Target: DUF6036 domain-containing protein, from Candidatus Hydrogenisulfobacillus filiaventi (possibly one domain of it).

Target sequence: MTHLGFPDQEAVLDALRAWDAAEEWPSGAHAIIVLMGASALPFYLGRSARSTEDIDALLRTSDALPDRLRQIAERLGLSFRAEGVAWLPAGWEERARWSPARFEHLTVGWLDPIDWIVSKLGRWQKQDPEDALSVARLVDAVELRRRVLNALPDYVGDPRWIAWAWRDLAEALGLPQEMWRLDRPQDE

Starting binder, a minibinder of 64 residues and the first current lead: MIEKAYEKFKKVFPNKNFILEDGKIYNVADDGSGDYYLLLDEEKLAKLYKDGDEDFLDFLFKDD

Predicted complex (target, then binder):
């Protein structure tokens, strides 16, 4: 099946429902899906200003999934990442938000919006700045800044990239200039 | 001074792609799409000076 993009929550959930309904699921098998990237935006914003071509998600399964089941996911636009590939703050699993939608094999959630913004700062390309700004308006900027600072030691790249991306975001949010820099408080 | 900043971005971030076009620095997406994001221009540079962003001015213009 060819998909035309995922402009809202229901489009994302419908693709996941289609995958959940596949007959290829082993009896009793279960998968935890945590949405990330642009596919999470409708869950933060109530809708998205743009459609995404893929549902980008972290996947955790009870058992290895059959090849045919993975192929069905690909045809539905589901793009899974292994845990640990993305830059995410410690504790992101406990902060994840969960859909009340019922599934036979799936538990579906999305990143806490602050953790999601951190992941965007790590890439900071294409529409990341615009998307991050839209979500950042909905969160506590002091907590966001703190979480960025706490996640920095785990960032694989040069942390000056994060400092630059943060400064762009903080300025776009209209934050006071003292918040534009990533300075770790002493004795923390 | 944009040209000097461009060389600094390339030096510090060798795994990222930048272009300098018409006095503006863009970061180019890693995925081959050709999409890009304006990173720095003269207006933003002037704002860094006006705001006294010493850490970022040092990053852009200090030699090490």
């Amino acid at each position: 099946m060819t998909h035309l993009g995922f402009p809202d929550q229901e489009a994302v959930l419908d693709a996941l429902r289609a995958w959940d309904a596949a007959e290829e699921w082993p009896s009793g098998a279960h998968a935890i899906i945590v949405l990330m990237g642009a596919s999470a935006l409708p869950f933060y914003l109530g809708r998205s200003a743009r459609s995404t071509e893929d549902i980008d998600a972290l996947l955790r399964t009870s058992d290895a999934l059959p090849d045919r089941l993975r192929q069905i996911a690909e045809r539905l636009g589901l793009s899974f990442r292994a845990e640990g590939v993305a830059w995410l703050p410690a504790g992101w699993e406990e902060r994840a938000r969960w859909s009340p939608a019922r599934f036979e094999h799936l538990t579906v959630g999305w990143l806490d919006p602050i953790d999601w913004i951190v992941s965007k700062l790590g890439r900071w390309q294409k529409q990341d700045p615009e998307d991050a700004l839209s979500v950042a308006r909905l969160v506590d900027a002091v907590e966001l800044r703190r979480r960025v600072l706490n996640a920095l030691p785990d960032y694989v790249g040069d942390p000056r990239w994060i400092a630059w991306a943060w400064r762009d975001l903080a300025e776009a949010l209209g934050l006071p200039q003292e918040m534009w820099r990533l300075d770790r408080p002493q004795d923390e | 001074m944009i040209e000097k900043a461009y060389e600094k971005f390339k030096k510090v971030f060798p795994n990222k792609n930048f272009i300098l076009e018409d006095g503006k620095i863009y970061n180019v997406a890693d995925d081959g799409s050709g999409d890009y994001y304006l990173l720095l221009d003269e207006e933003k540079l002037a704002k860094l000076y006006k705001d006294g962003d010493e850490d970022f001015l040092d990053f852009l213009f200090k030699d090490d």

All statements about binding in these notes come from computed models; nothing here was measured in a laboratory.

## Mutant 1: A29Q, D51M, D55E

The three loop and helix 3 substitutions together were predicted to impair binding, so the current lead stayed. In the lead, the binder's A29 touched the target's K126, D51 paired with R167 and lay against W180, and D55 paired with R181. The mutant gave no trustworthy model of the complex, so its new contacts could not be read. Losing the charge of D51 may have hurt, but the blame cannot be divided among the three.

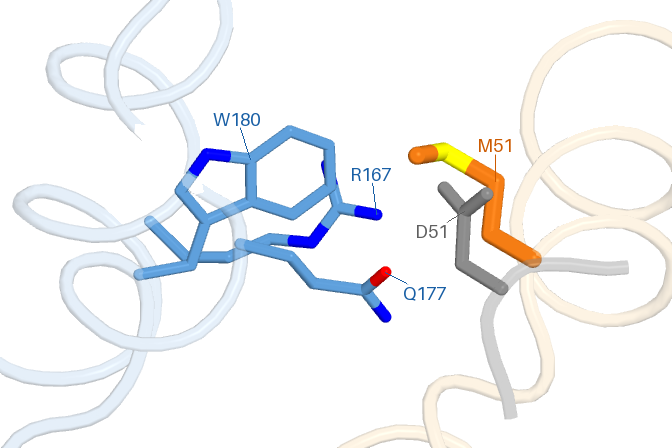
Close-up of D51M, with the old side chain in gray, the new one in orange and the target's R167, Q177 and W180 in blue. Here and below, any dashes link polar atoms that lie close in one sampled model; the description keeps to bonds found in a majority of the models.

## Mutant 2: F18W

This strand 1 substitution was predicted to be neutral, and the current lead was kept. F18 lay against the target's W161, and W18 did the same. One large aromatic replaced another, which probably explains the small effect. Elsewhere, the binder's N27 lost its contact with W161, while D55 gained one with R181.

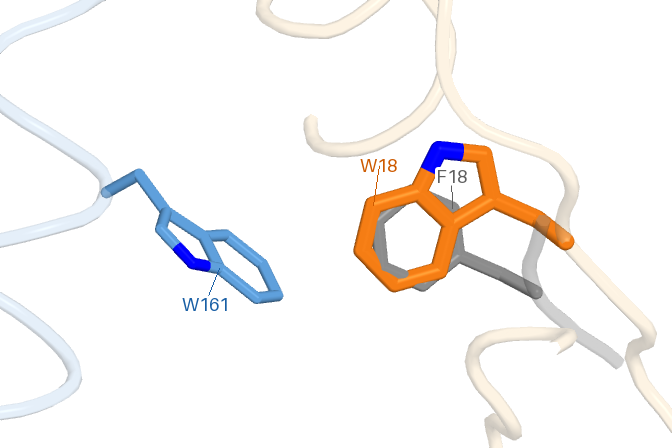
Close-up of F18W beside the target's W161.

## Mutant 3: F13M, Y37E, D55N

Predicted binding was weaker with these three substitutions, and the current lead did not change. F13 had sat among the target's D158, R160 and W161, Y37 against P129, and D55 in a salt bridge with R181. No reliable placement came out for the mutant. Two aromatics and a charge were removed at once, any of which might have mattered; the test does not separate them.

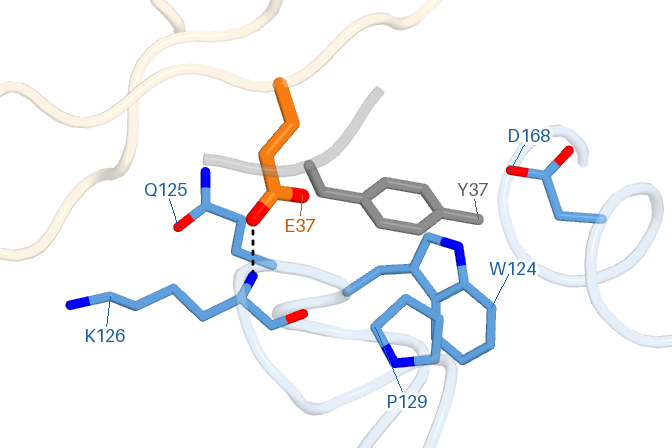
Close-up of Y37E, with the target's W124, Q125, K126, P129 and D168.

## Mutant 4: A29G

The mutant was predicted to bind about as tightly as the current lead, which was retained. A29, in a loop, had packed on the target's K126; G29 made only slight contact with K126 and Q125. The methyl group lost was small, so little was probably at stake. Two hydrogen bonds also appeared elsewhere, from the binder's K16 side chain to the backbone of G122 and from Y37 to D168.

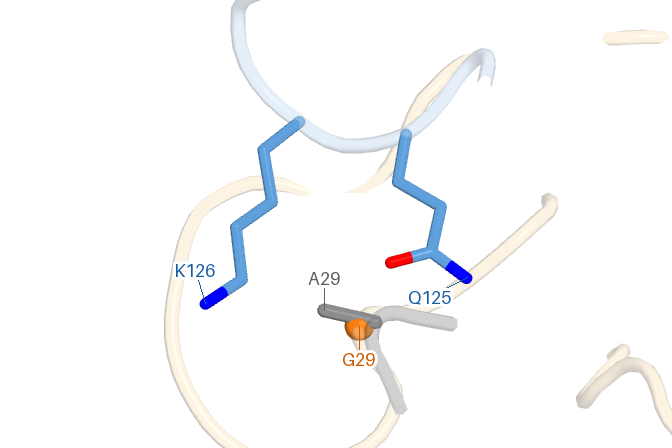
Close-up of A29G, with the target's Q125 and K126.

## Mutant 5: L60S

Predicted binding was much weaker after this single helix 3 substitution, and the current lead stood. L60 had no steady contact with the target in the lead, and the mutant's complex could not be modelled with confidence. The contacts therefore do not explain the loss. Serine is smaller and more polar than leucine, so the binder's own packing may have suffered.

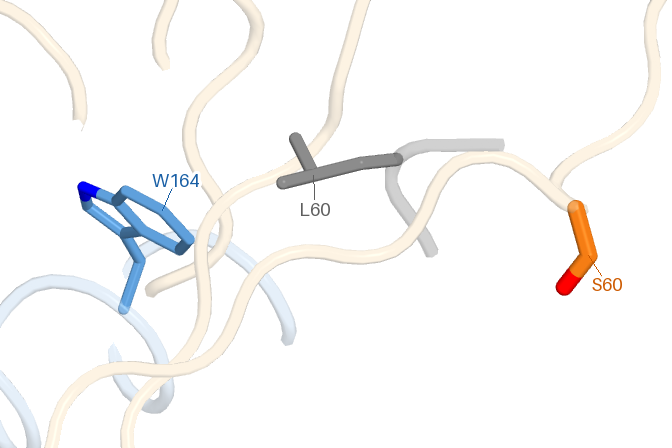
Close-up of L60S laid onto the earlier design's pose, with the target's W164.

## Mutant 6: Y36K

This strand 3 substitution was predicted to be beneficial, and Y36K became the current lead. Neither Y36 nor K36 held a steady contact with the target. Nearby, the binder's Y37 gained a hydrogen bond to D168, and L60 came to rest on W164. The same Y37 bond had appeared with A29G without any predicted gain, so it is unlikely to be the whole explanation.

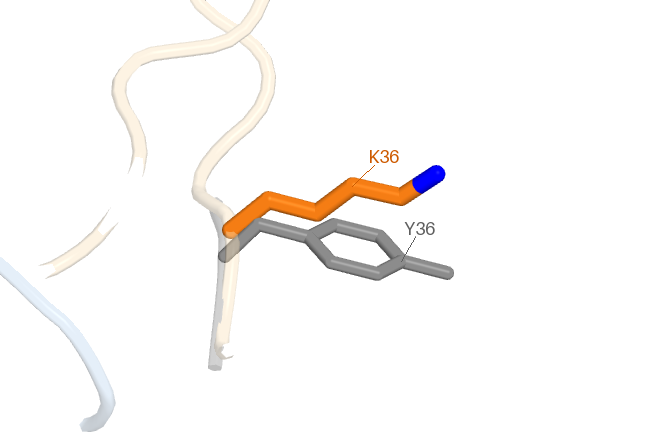
Close-up of Y36K, where no target residue is close enough to be drawn.

## Mutant 7: D53G

Made in the Y36K lead, this loop substitution was predicted to be neutral and was not carried forward. D53 had formed a salt bridge with the target's R167, which G53 hardly reached. The backbones of the binder's D51 and G52 now hydrogen-bonded to R167, perhaps making up for the lost charge pair. K47 lost its contact with E171, and D51 its contact with Q177.

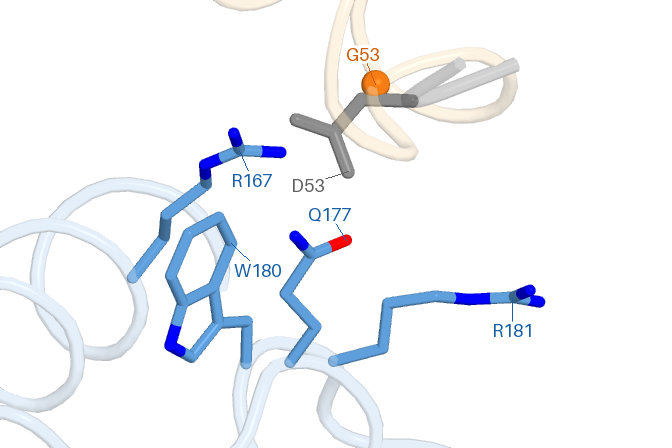
Close-up of D53G, with the target's R167, Q177, W180 and R181.

## Mutant 8: K44L

The mutant was predicted to bind more weakly, leaving the current lead in place. K44, on helix 2, had paired with the target's D168, although it also sat near the like-charged R167. L44 made only slight contact with W164, R167 and E171, and the binder's K47 came away from E171. Leucine carries no charge, so the lost salt bridge is a likely reason.

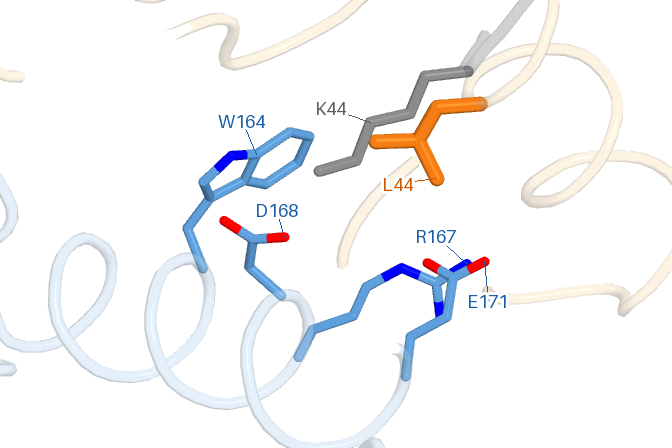
Close-up of K44L, with the target's W164, R167, D168 and E171.

## Mutant 9: F13Y, L39F, D55E

Together these substitutions were predicted to impair binding severely, and the current lead remained. F13 had packed against the target's D158, R160 and W161, and L39 against W161, while D55 lay near the like-charged D183. The mutant's complex was not modelled reliably, so no contact accounts for the drop. Each change was chemically modest, and none can be singled out.

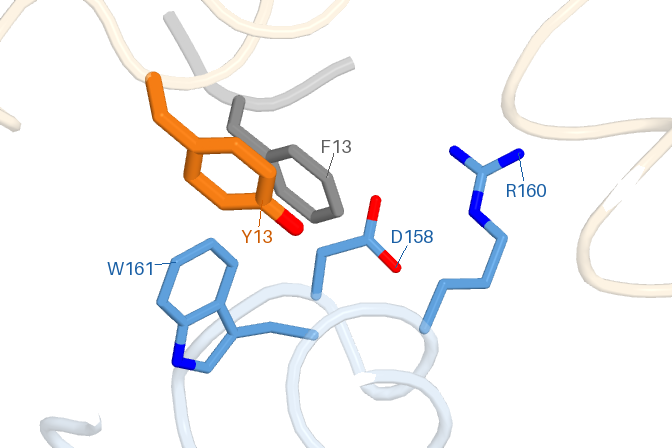
Close-up of F13Y, with the target's D158, R160 and W161.

## Mutant 10: F56L

Alone, this helix 3 substitution was predicted to be neutral, and the current lead was unchanged. F56 had packed on the target's A163, W164 and R167; L56 kept W164 and R167 but lost A163. Both side chains are bulky and nonpolar, which may be all this position needs.

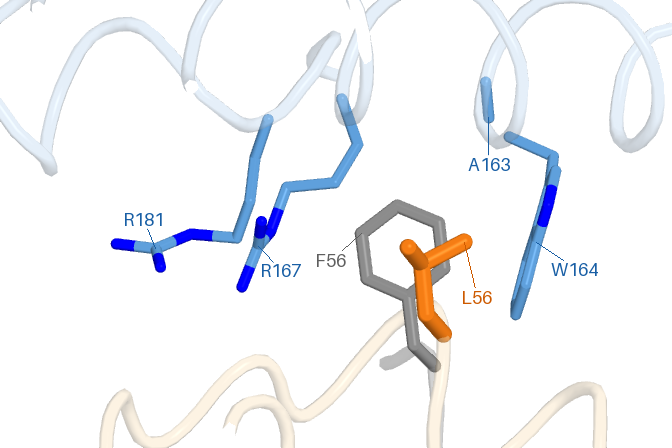
Close-up of F56L, with the target's A163, W164, R167 and R181.

## Mutant 11: D31Y

Predicted binding was weaker, and the current lead held. D31, in a loop, had formed a salt bridge with the target's K126, whereas Y31 had no steady contact at all. The neighboring D30 also lost its backbone hydrogen bond to Q125. Tyrosine lacks the negative charge that suited K126, which probably contributed.

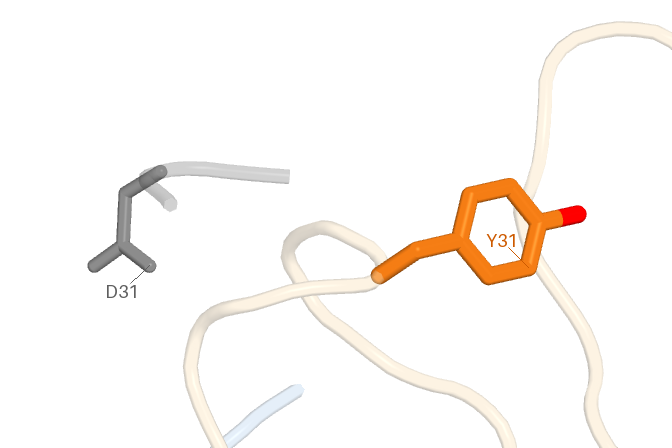
Close-up of D31Y with the old binder laid onto the new pose, where no target residue is close enough to be drawn.

## Mutant 12: E54K

Reversing the charge here, on helix 3, was predicted to make no real difference, and the current lead stayed. Neither E54 nor K54 held a steady contact with the target, which fits the lack of effect.

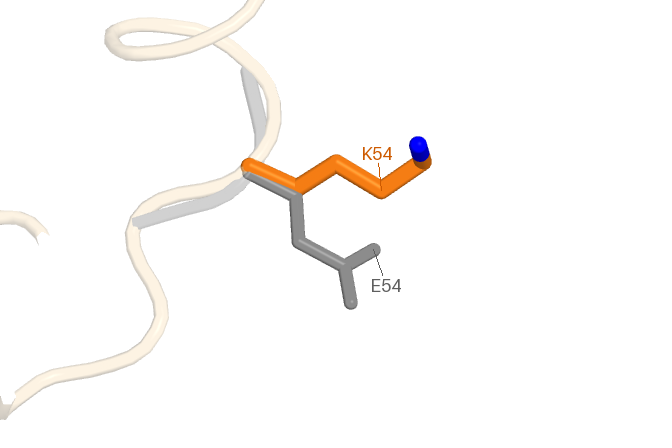
Close-up of E54K, where no target residue is close enough to be drawn.

## Mutant 13: N27D

This strand 2 substitution was predicted to be deleterious, so the current lead was kept. N27 had packed on the target's W161. D27 kept that contact and added a hydrogen bond to Q125, while the binder's V28 gained a backbone hydrogen bond to Q125. Against this, A29 and D35 lost their contacts with K126, though Y37 gained one. The mixed contacts do not clearly explain the result; it does show that an extra hydrogen bond need not improve predicted binding.

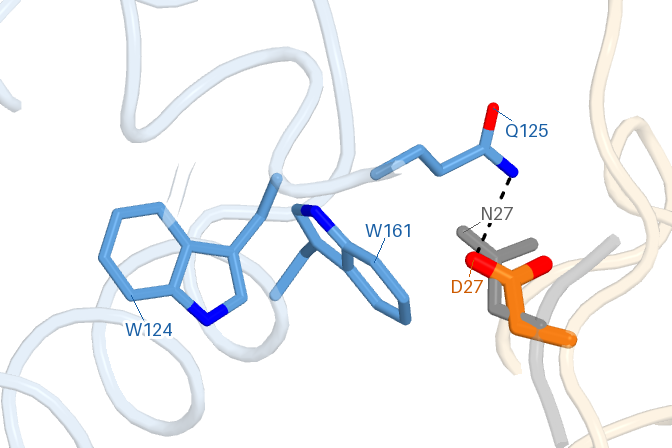
Close-up of N27D, with the target's W124, Q125 and W161.

## Mutant 14: E54R

The mutant was predicted to bind about as well as the current lead, which was not replaced. Like E54, R54 had no steady contact with the target. Arginine therefore behaved as lysine had at this position, in keeping with a side chain that did little there.

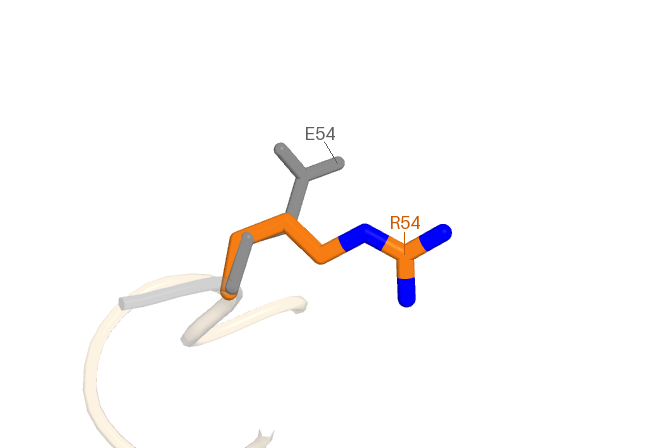
Close-up of E54R, where no target residue is close enough to be drawn.

## Mutant 15: E7K, D53G, F56L

Predicted binding was much stronger with this trio, and all three substitutions were carried into a new current lead, alongside Y36K. K7, on helix 1, touched the target no more than E7 had. G53 gave up the salt bridge with R167, while L56 kept all of F56's contacts with A163, W164 and R167. The binder's L48 now packed on W164, and D51's backbone hydrogen-bonded to R167. D53G and F56L had each been neutral alone, so the gain may come from E7K or from the combination; E7K was not tested by itself.

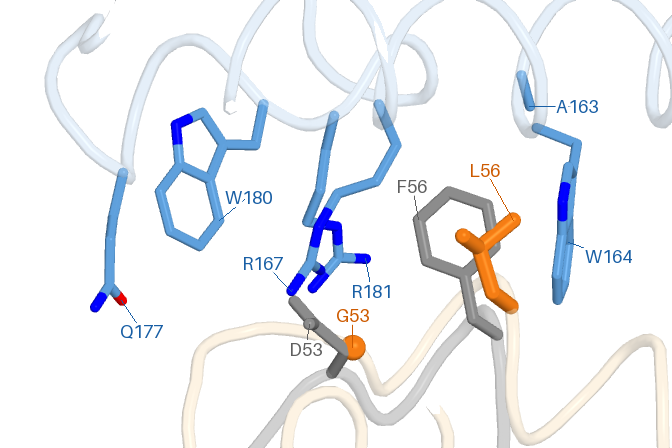
Close-up of F56L and D53G, with the target's A163, W164, R167, Q177, W180 and R181.

## Mutant 16: Y37L, L40E, D51L

The three substitutions were predicted to impair binding severely, and the current lead was retained. L37 still packed on the target's W124 and P129 but lost Y37's hydrogen bond to D168. E40 stayed against W164, where L40 had been. L51 kept its packing on W180 but lost D51's hydrogen bonds to Q177 and R167. The whole binder also shifted on the target. Lost polar contacts and a charge placed among nonpolar neighbors may both have contributed, but their shares are unknown.

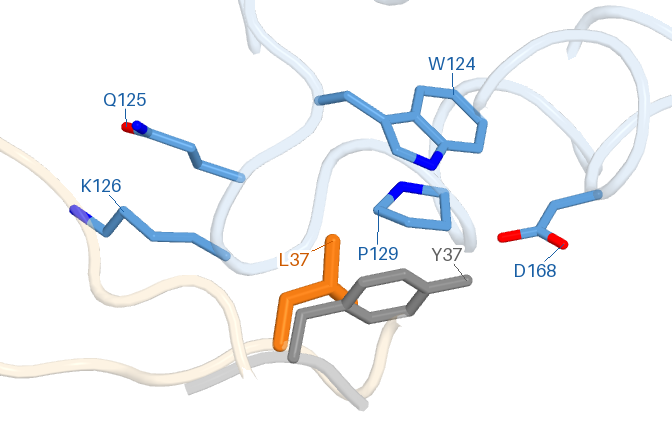
Close-up of Y37L, with the target's W124, Q125, K126, P129 and D168.

## Final design

The best design overall was the mutant carrying E7K, Y36K, D53G and F56L, predicted to bind far more tightly than the starting binder.

Final sequence: MIEKAYKKFKKVFPNKNFILEDGKIYNVADDGSGDKYLLLDEEKLAKLYKDGGEDLLDFLFKDD

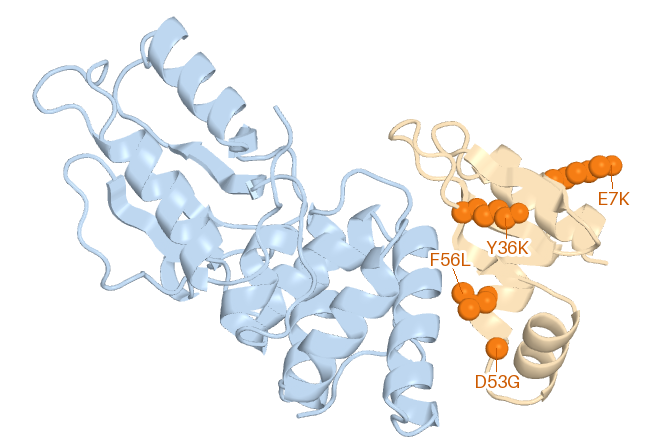
The whole final complex, with the target in pale blue, the binder in pale orange and the side chains that differ from the start as orange spheres.

## What this target wants from a binder

The predictions favor a nonpolar face set against the target's W161 and W164. In the final model, F13, F18 and L39 of the binder meet W161, while F9, L40, L48, L56, F59 and L60 meet W164. Position 18 accepted phenylalanine or tryptophan, and position 56 phenylalanine or leucine. Position 60 should stay leucine rather than serine.

Around this face, charges should be matched to their partners. The predictions favor a negative D31 opposite K126 and a positive K44 opposite D168; an uncharged replacement was worse at each. Position 27 favored neutral asparagine over aspartate. Position 29 can be alanine or glycine, and glycine at 53 is tolerated.

Other lessons are less certain. F13, Y37, D51 and D55 were changed only within groups that did worse, so keeping them is prudent rather than proven. Lysine at 36 helped without touching the target, and lysine at 7 was tested only within the successful trio. E54 tolerated lysine and arginine in an earlier lead, but it pairs with R181 in the final model, where those changes were not retried.

The main things to avoid are removing a charge that has a partner, placing a polar residue at position 60, and assuming that one more contact means stronger predicted binding.